The target is a DUF3617 family protein from Oxalobacteraceae.

Target sequence: MKHTFIALPFIAAFTALAHGASAWEWILRPADMKYVIYGGELGDPYTPTSHDVHAAFYIRGQAAKEMFKAMGPDKKSECFIEKDGRIREKEHVTCRFRPSQGYECDFGFDLTTGKSIGGSIC

Starting nanobody, numbered sequentially rather than by an antibody scheme: QVKLQESGGGLVQPGESLTLSCAVSVRVSALYALGWYRQAPGKQREMVASITKKDRTNYLDSVKGRFTVSRDNTKNTVKLQMNSLKPEDTAIYYCNAYYKEGSQNYDYWGQGTQVTVSS

The two are predicted to dock like this:
Amino acid sequence: MKHTFIALPFIAAFTALAHGASAWEWILRPADMKYVIYGGELGDPYTPTSHDVHAAFYIRGQAAKEMFKAMGPDKKSECFIEKDGRIREKEHVTCRFRPSQGYECDFGFDLTTGKSIGGSIC
Amino acid sequence: QVKLQESGGGLVQPGESLTLSCAVSVRVSALYALGWYRQAPGKQREMVASITKKDRTNYLDSVKGRFTVSRDNTKNTVKLQMNSLKPEDTAIYYCNAYYKEGSQNYDYWGQGTQVTVSS
């Protein structure tokens, strides 16, 4: 009697479980953004000129959520006014969570120099 | 959140003066603008005076030269000096704060103080 060995395929499920959920990829995604081009300051803006011109950007949705997650920890701010709202800030980048509105991040630039200046005054 | 409390209203004779004061529960230097509005019976609320973070002022034409708005960052107050009062200045005067947080705009209002200039 010759024993016939049926070779069962090894299930590589343990190797697939180890690698499947964490892969990062370079993928450009659409974003919900508003902007303004302005002269002067955020607190007192006016018509831009070739020598006095700035941009502010306000990003919402998934992009803002991912930015907020990356910018921890939460910051205590005297300027935040919504109950249970959260703020995170790195230099001139500010991200907020508002229970009523979701995530929003702001940032901005002096367009004559390219220098970061932020998108909010408070 | 932001709380505003007016004081200094009352009954006066034409030509007299009043000083209105508004206590603000947050740093006034963090606010985009502060101001005074008034509402007379049967009329819409109108801007009387405003002061920005950069101390730029604006006035209703009919009060220009008679009224002065000022801000005290140390006391967290905004004031309205009202001189040469006229019967047409009779109204409820409201303190207002304009606050901007990211892309969101907020207006905060006090409860108002009555100013009555007898005729």

Every structure and outcome here is a computed prediction, with no assay behind it.

## Round 1: positions 102 and 106

Carrying Gly102→Tyr and Tyr106→Trp, both in CDR3, the nanobody is predicted to bind far worse than the start, which remains the working design. Its Gly102 lies at the edge of contact with target strand residues, including Tyr58, Arg96 and Glu104, while its Tyr106 only brushes target Arg98. The variant has no reliable pose. A ring may not fit where the glycine sits, though the tryptophan could also contribute.

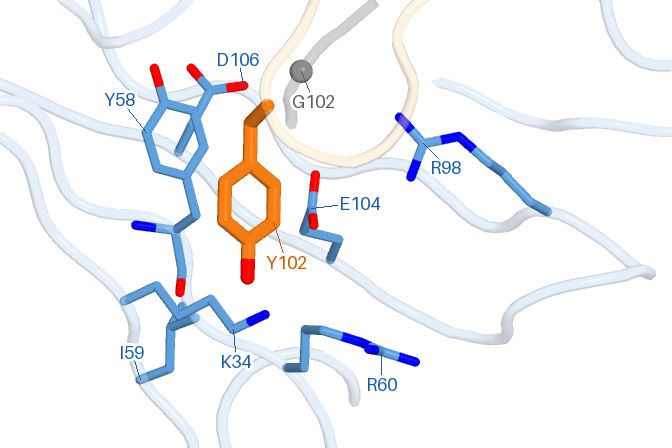
Gly102→Tyr laid onto the earlier pose, with the old residue gray, the new one orange, and target residues including Tyr58, Arg98 and Glu104 blue. In every panel, a dashed line is a polar contact in that particular model; a bond that most other predictions lack is treated as absent in the text.

## Round 2: positions 27 and 102

Arg27→Tyr with Gly102→Tyr gives what is expected to be a much worse binder, and is dropped. In CDR1, Arg27 forms a salt bridge with target Glu78 that a neutral tyrosine cannot make. No dependable pose emerges, and the recurrence of Tyr102 adds to the suspicion that bulk there is costly.

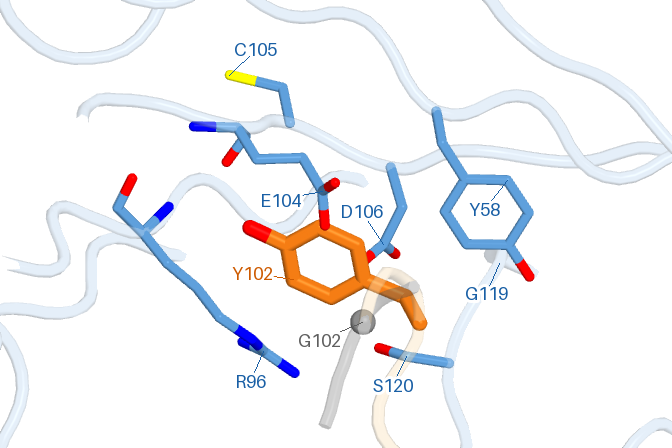
Gly102→Tyr laid onto the earlier pose, near target Tyr58, Arg96, Glu104 and Asp106.

## Round 3: positions 101 and 108

For predicted binding, Glu101→Gln with Tyr108→Glu is harmful, so neither is kept. Binder Glu101 lies against target Arg96 and holds target Arg98 through a salt bridge and a backbone hydrogen bond. Binder Tyr108 has no steady contact. Glutamine keeps the shape of glutamate without its charge, a plausible loss beside arginines, but the variant cannot be placed well enough to check.

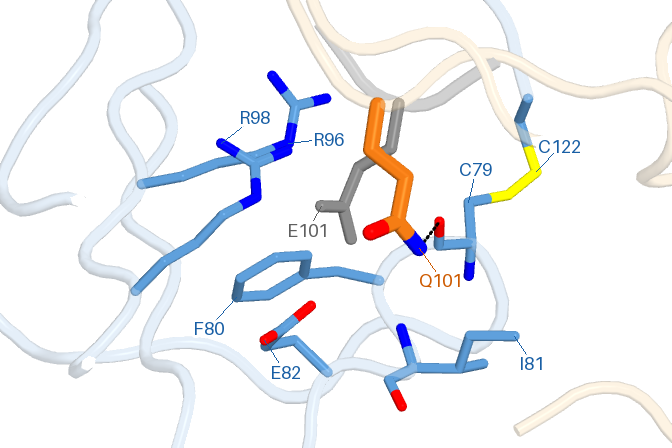
Glu101→Gln with target Arg96, Arg98 and Cys122.

## Round 4: positions 101 and 102

Glu101→Phe and Gly102→Asn send predicted binding far down against the working design, which stands. The pair removes the acid facing target Arg98 and puts a side chain on the neighbouring glycine. With no trustworthy pose, lost charge cannot be separated from crowding or reduced backbone freedom.

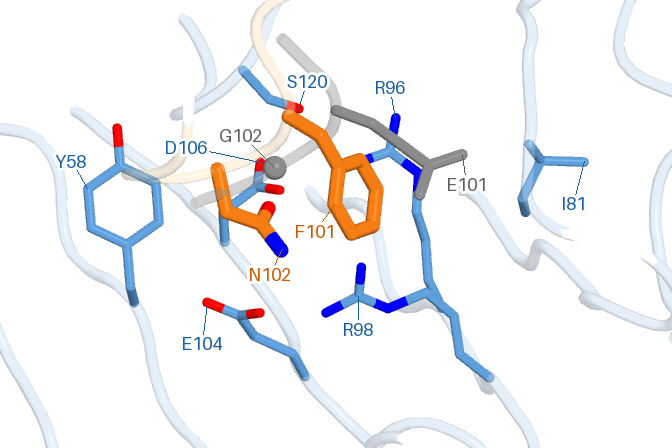
Glu101→Phe and Gly102→Asn among target Tyr58, Arg96, Arg98 and Glu104.

## Round 5: positions 101 and 106

With Glu101→Tyr and Tyr106→Glu, the modelled hold on the target is neither appreciably tighter nor looser, and the working design stays. The pose shifts. Binder Tyr101 gives up the salt bridge but lies against target Cys79, Phe80, Ile87, Arg96, Ser120 and Ile121, while binder Glu106 only grazes target Gln101.

Elsewhere, binder Gln104 gains a hydrogen bond to target Arg98, binder Arg27 loses its bridge to target Glu78, and binder Tyr99 leaves target Cys122. The gains seem to offset the losses, so an acid is not the only workable choice at 101.

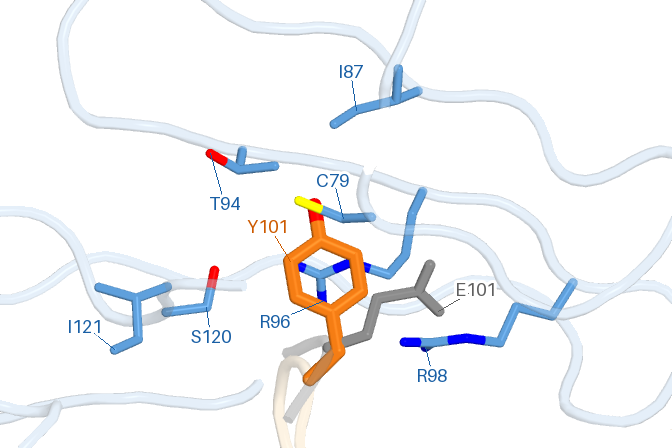
Glu101→Tyr with target Cys79, Ile87, Arg96 and Ile121.

## Round 6: positions 32 and 103

Checked in silico, Tyr32→Gln with Ser103→Tyr looks like a downgrade and is set aside. In CDR1, Tyr32 rests on target Leu42, Gly43 and Ile121. In CDR3, Ser103 sits against target Tyr58 and hydrogen bonds to target Glu104. The variant finds no convincing pose, perhaps because one edit removes a useful ring and the other adds one where space is short.

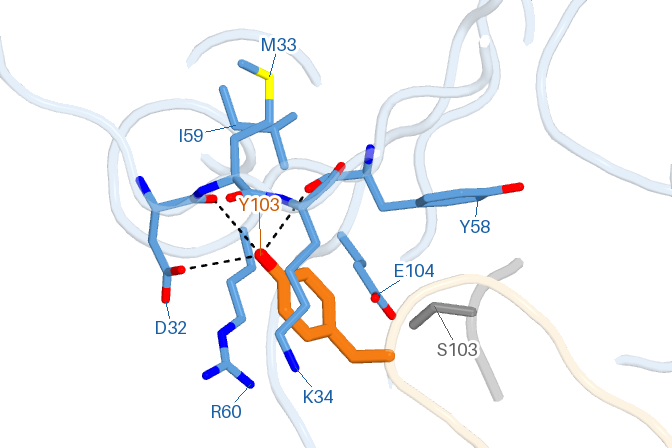
Ser103→Tyr near target Lys34, Tyr58, Arg60 and Glu104.

## Round 7: positions 55 and 103

Carrying Asp55→Gly and Ser103→Thr, the binder improves in predicted binding and becomes the working design. Its Thr103 keeps the serine's contact with target Tyr58 and hydrogen bonds to target Glu104, and now also packs against that glutamate. Position 55, in CDR2, has no steady contact before or after.

As the pose shifts, binder Lys53 hydrogen bonds to the backbone of target Ile121, binder Lys100 settles against that isoleucine, and binder Tyr99 trades target Cys122 for a hydrogen bond to target Arg98. Binder Glu101 loses its bonds to that arginine. Adding a methyl while keeping the hydroxyl is an attractive explanation, but the glycine may help indirectly.

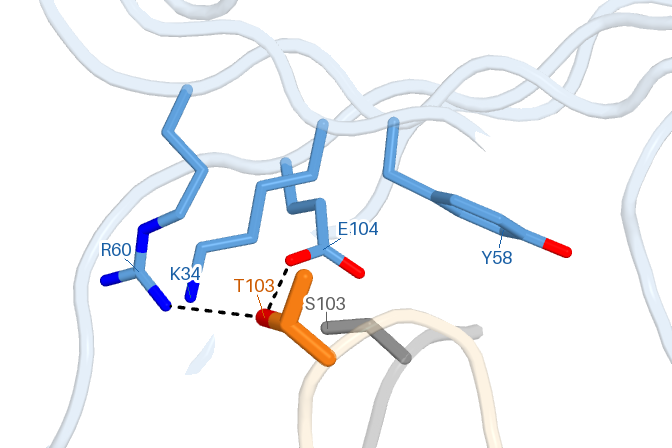
Ser103→Thr with target Lys34, Tyr58, Arg60 and Glu104.

## Round 8: positions 32 and 103

Tyr32→Val with Thr103→Gln is expected to make a far worse binder and is not kept. Valine probably lacks the reach of the ring that meets target Gly43 and Ile121, and glutamine puts a longer amide in place of the hydroxyl beside target Glu104. The pose is too uncertain to say which matters more.

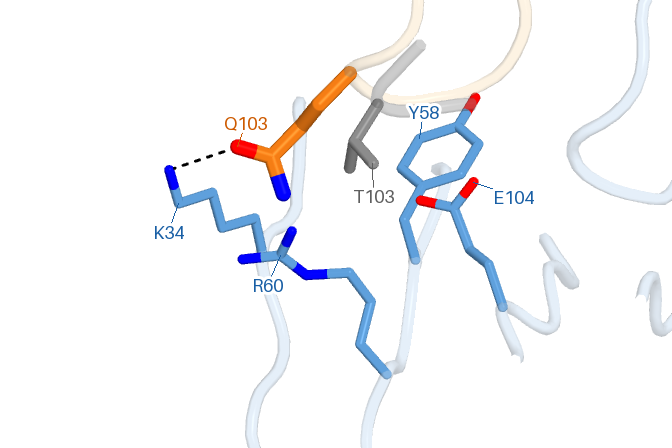
Thr103→Gln beside target Tyr58, Arg60 and Glu104.

## Round 9: positions 100 and 108

For computed binding, Lys100→Tyr with Tyr108→Leu is very harmful, leaving the working design unchanged. Binder Lys100 leans on target Ile121, and binder Tyr108 just reaches target Phe80. The variant has no reliable placement, and these modest contacts do not explain so large a loss.

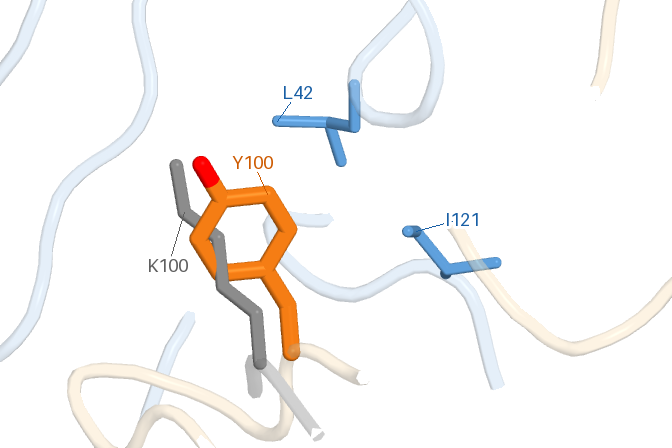
Lys100→Tyr with target Leu42 and Ile121.

## Round 10: positions 102 and 103

With Gly102→Phe and Thr103→Tyr on the binder, predicted binding falls steeply, and both are discarded. The original residues face target Tyr58 and Glu104, the glycine lightly and the threonine closely. No credible pose remains, which suggests that adjacent rings are too much for a loop lying so near the target's strands.

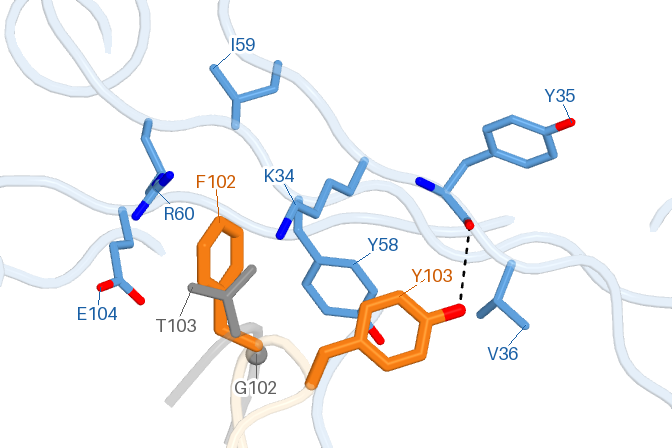
Gly102→Phe and Thr103→Tyr near target Lys34, Tyr58, Arg60 and Glu104.

## Round 11: positions 32 and 104

The edits are Tyr32→His and Gln104→Thr, and the modelled hold is looser, so neither carries forward. Binder His32 still meets target Gly43 and Ile121, and adds a hydrogen bond to that glycine's backbone. Binder Thr104 exchanges the glutamine's packing against target Arg98 and Gln101 for a hydrogen bond to the arginine.

Binder Lys54 and Tyr106 gain contacts with target Glu41 and Arg98 respectively, but binder Val2, Val26 and Tyr99 all leave target Phe80. The lost packing may outweigh the new hydrogen bonds.

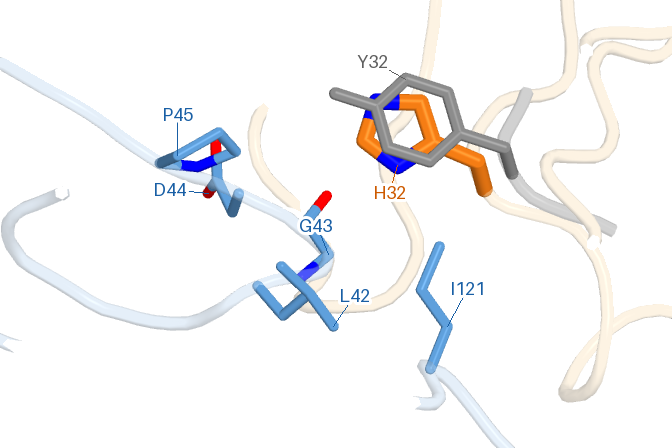
Tyr32→His with target Leu42, Gly43 and Ile121.

## Round 12: positions 99 and 102

In silico, Tyr99→Phe with Gly102→Met looks like a severe downgrade, and the working design stands. Binder Tyr99 lies against target Phe80 and hydrogen bonds to target Arg98. Phenylalanine keeps the ring without the hydroxyl, while methionine may crowd target Tyr58 and Glu104. Lacking a firm pose, both remain suspects.

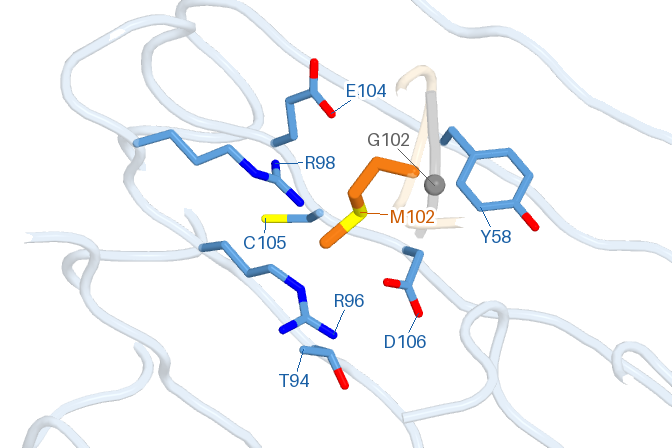
Gly102→Met among target Tyr58, Arg96, Arg98 and Glu104.

## Round 13: positions 32 and 99

Carrying Tyr32→Glu and Tyr99→Ser, the binder is predicted to be greatly impaired, and the pair is dropped. It loses the ring against target Gly43 and Ile121 as well as the ring against target Phe80, and no longer docks convincingly. An acid and a small polar group are presumably poor substitutes on these largely nonpolar surfaces.

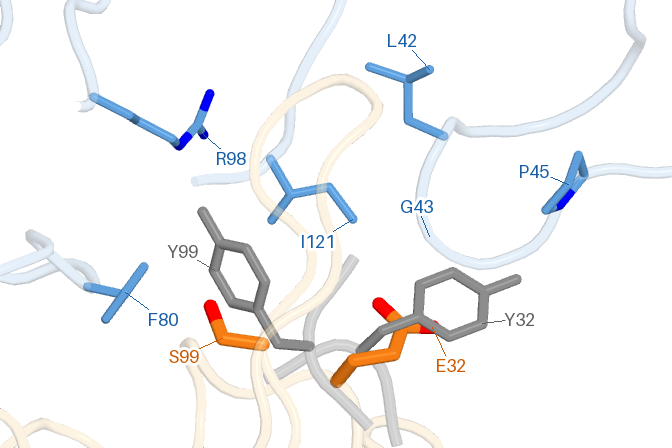
Tyr32→Glu and Tyr99→Ser with target Gly43, Phe80, Arg98 and Ile121.

## Round 14: positions 53 and 101

Lys53→Thr with Glu101→Asp probably makes a worse binder, by the prediction, and is not adopted. In the working design, Glu101 forms a salt bridge with target Arg96, lies against target Ser120 and Ile121, and hydrogen bonds to the target backbone at Ile121 and Cys122. The shorter aspartate bridges target Arg96 and Arg98 but loses that C-terminal stretch. Binder Thr53 likewise gives up the lysine's bond to target Ile121 and rests on target Gly43.

The pose shifts, bringing binder Lys54 against target Glu41 while binder Val2 and Val26 leave target Phe80 and binder Tyr99 loses its hydrogen bond. Charge pairing alone does not appear to be enough.

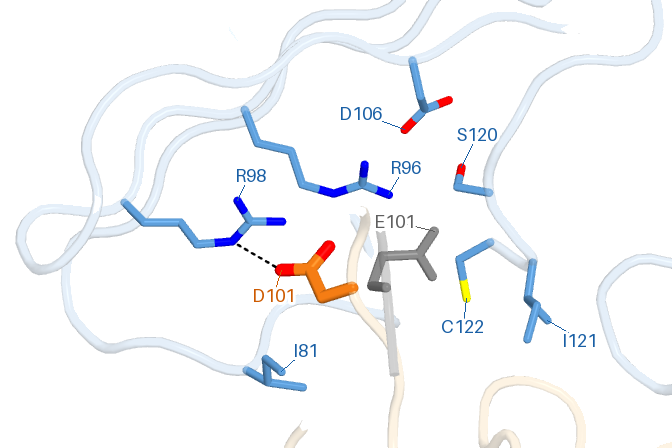
Glu101→Asp with target Arg96, Arg98, Ile121 and Cys122.

## Round 15: positions 99 and 103

For predicted binding, Tyr99→Asp with Thr103→Asn does great harm, so the working design is retained. Aspartate removes the ring facing target Phe80, and asparagine, though polar, may not reproduce threonine's hydrogen bond geometry at target Glu104. There is no secure pose against which to test either idea.

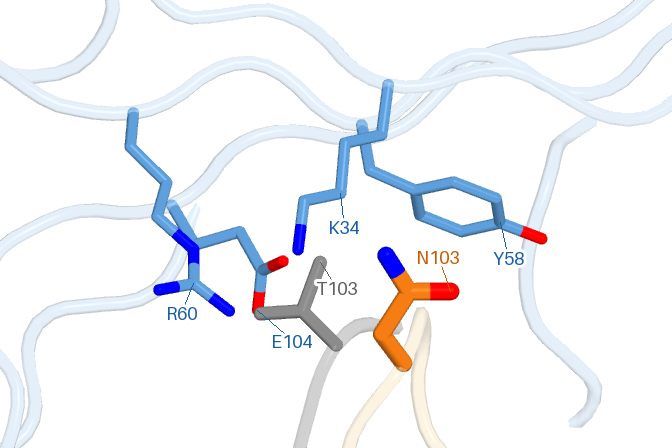
Thr103→Asn beside target Tyr58, Arg60 and Glu104.

## Round 16: positions 53 and 104

Lys53→Ile and Gln104→Val bring predicted binding up, and both enter the working design. Binder Ile53 loses the hydrogen bond to target Ile121 and only skims that residue and target Gly43. Binder Val104 keeps the packing against target Arg98 and Gln101 with a smaller, nonpolar side chain.

The new contacts lie nearby: binder Lys54 meets target Gly43, and binder Tyr106 hydrogen bonds to target Glu82 and Ser100. The edits may help their neighbours settle, though neither can be credited alone.

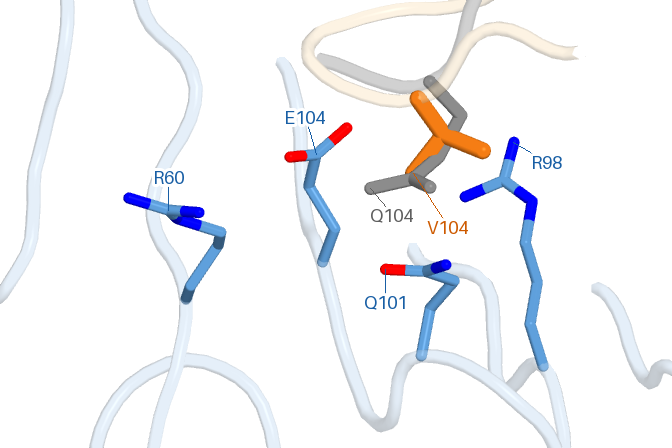
Gln104→Val with target Arg60, Arg98, Gln101 and Glu104.

## Round 17: positions 52 and 98

With Thr52→Asn and Tyr98→Leu, the modelled hold is tighter, and both are kept. In CDR2, Thr52 has no steady contact, whereas the longer asparagine hydrogen bonds to target Asp44. Binder position 98 has no steady contact in either form, so any effect there is probably indirect.

Binder Val26, Ile53 and Arg56 gain packing against target Ile81, Cys122 and Asp44 respectively, while binder Val2, Val26 and Ala30 leave target Phe80. The new hydrogen bond plausibly helps, and those Phe80 contacts seem replaceable.

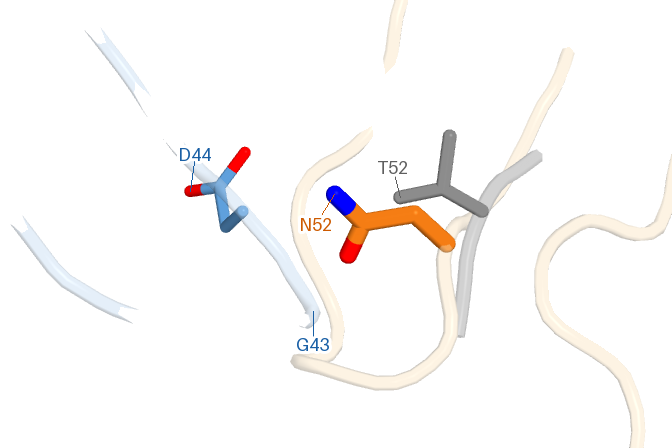
Thr52→Asn with target Gly43 and Asp44.

## The resulting design

The best design is the one from round 17, carrying Thr52→Asn, Lys53→Ile, Asp55→Gly, Tyr98→Leu, Ser103→Thr and Gln104→Val. It is predicted to bind far better than the start, with moderate confidence in the modelled interface.

Final sequence: QVKLQESGGGLVQPGESLTLSCAVSVRVSALYALGWYRQAPGKQREMVASINIKGRTNYLDSVKGRFTVSRDNTKNTVKLQMNSLKPEDTAIYYCNALYKEGTVNYDYWGQGTQVTVSS

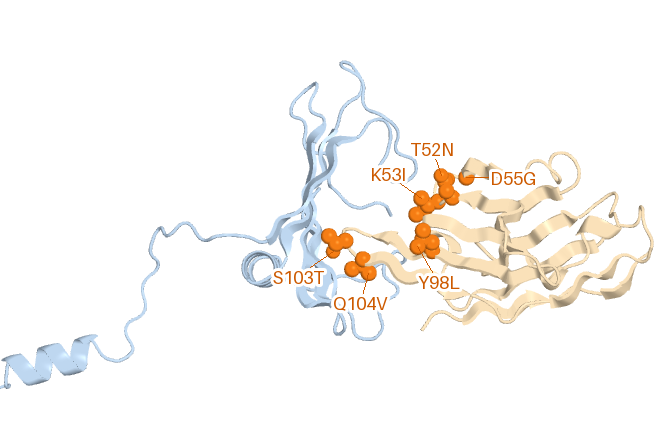
The whole final complex, with the target pale blue, the binder pale orange and the side chains that differ from the start as orange spheres.

## What this target wants

Because the edits come in pairs, preferences at single positions are inferences. In CDR3, the predictions favor compact residues against the target's strands. Every variant replacing binder Gly102 fares far worse. At binder position 103 they favor a small hydroxyl side chain, with threonine finally hydrogen bonding to target Arg60 and Glu104, and at binder position 104 a valine against target Arg98 and Gln101.

Binder Glu101 has the length to link target Arg96 with the C-terminal backbone, despite the like charge of target Asp106 nearby, although a tyrosine is tolerated in one early pairing. Around it, binder Tyr99 engages target Ile81 and Arg98, binder Lys100 rests on target Ile121, and binder Tyr106 bonds to target Glu82 and Ser100.

On the target's loops, the favored design pairs binder Arg27, Lys54 and Arg56 with target Glu78, Glu41 and Asp44 respectively, and binder Asn52 adds a hydrogen bond to that aspartate. Binder Tyr32 and Ile53 supply aromatic and aliphatic surface for target Gly43 and Ile121.

The predictions argue against adding a side chain at binder position 102, putting rings or amides at 103, or giving up the tyrosines at 32 and 99. They also caution against accepting an extra hydrogen bond or salt bridge when the surrounding packing is lost with too little to replace it.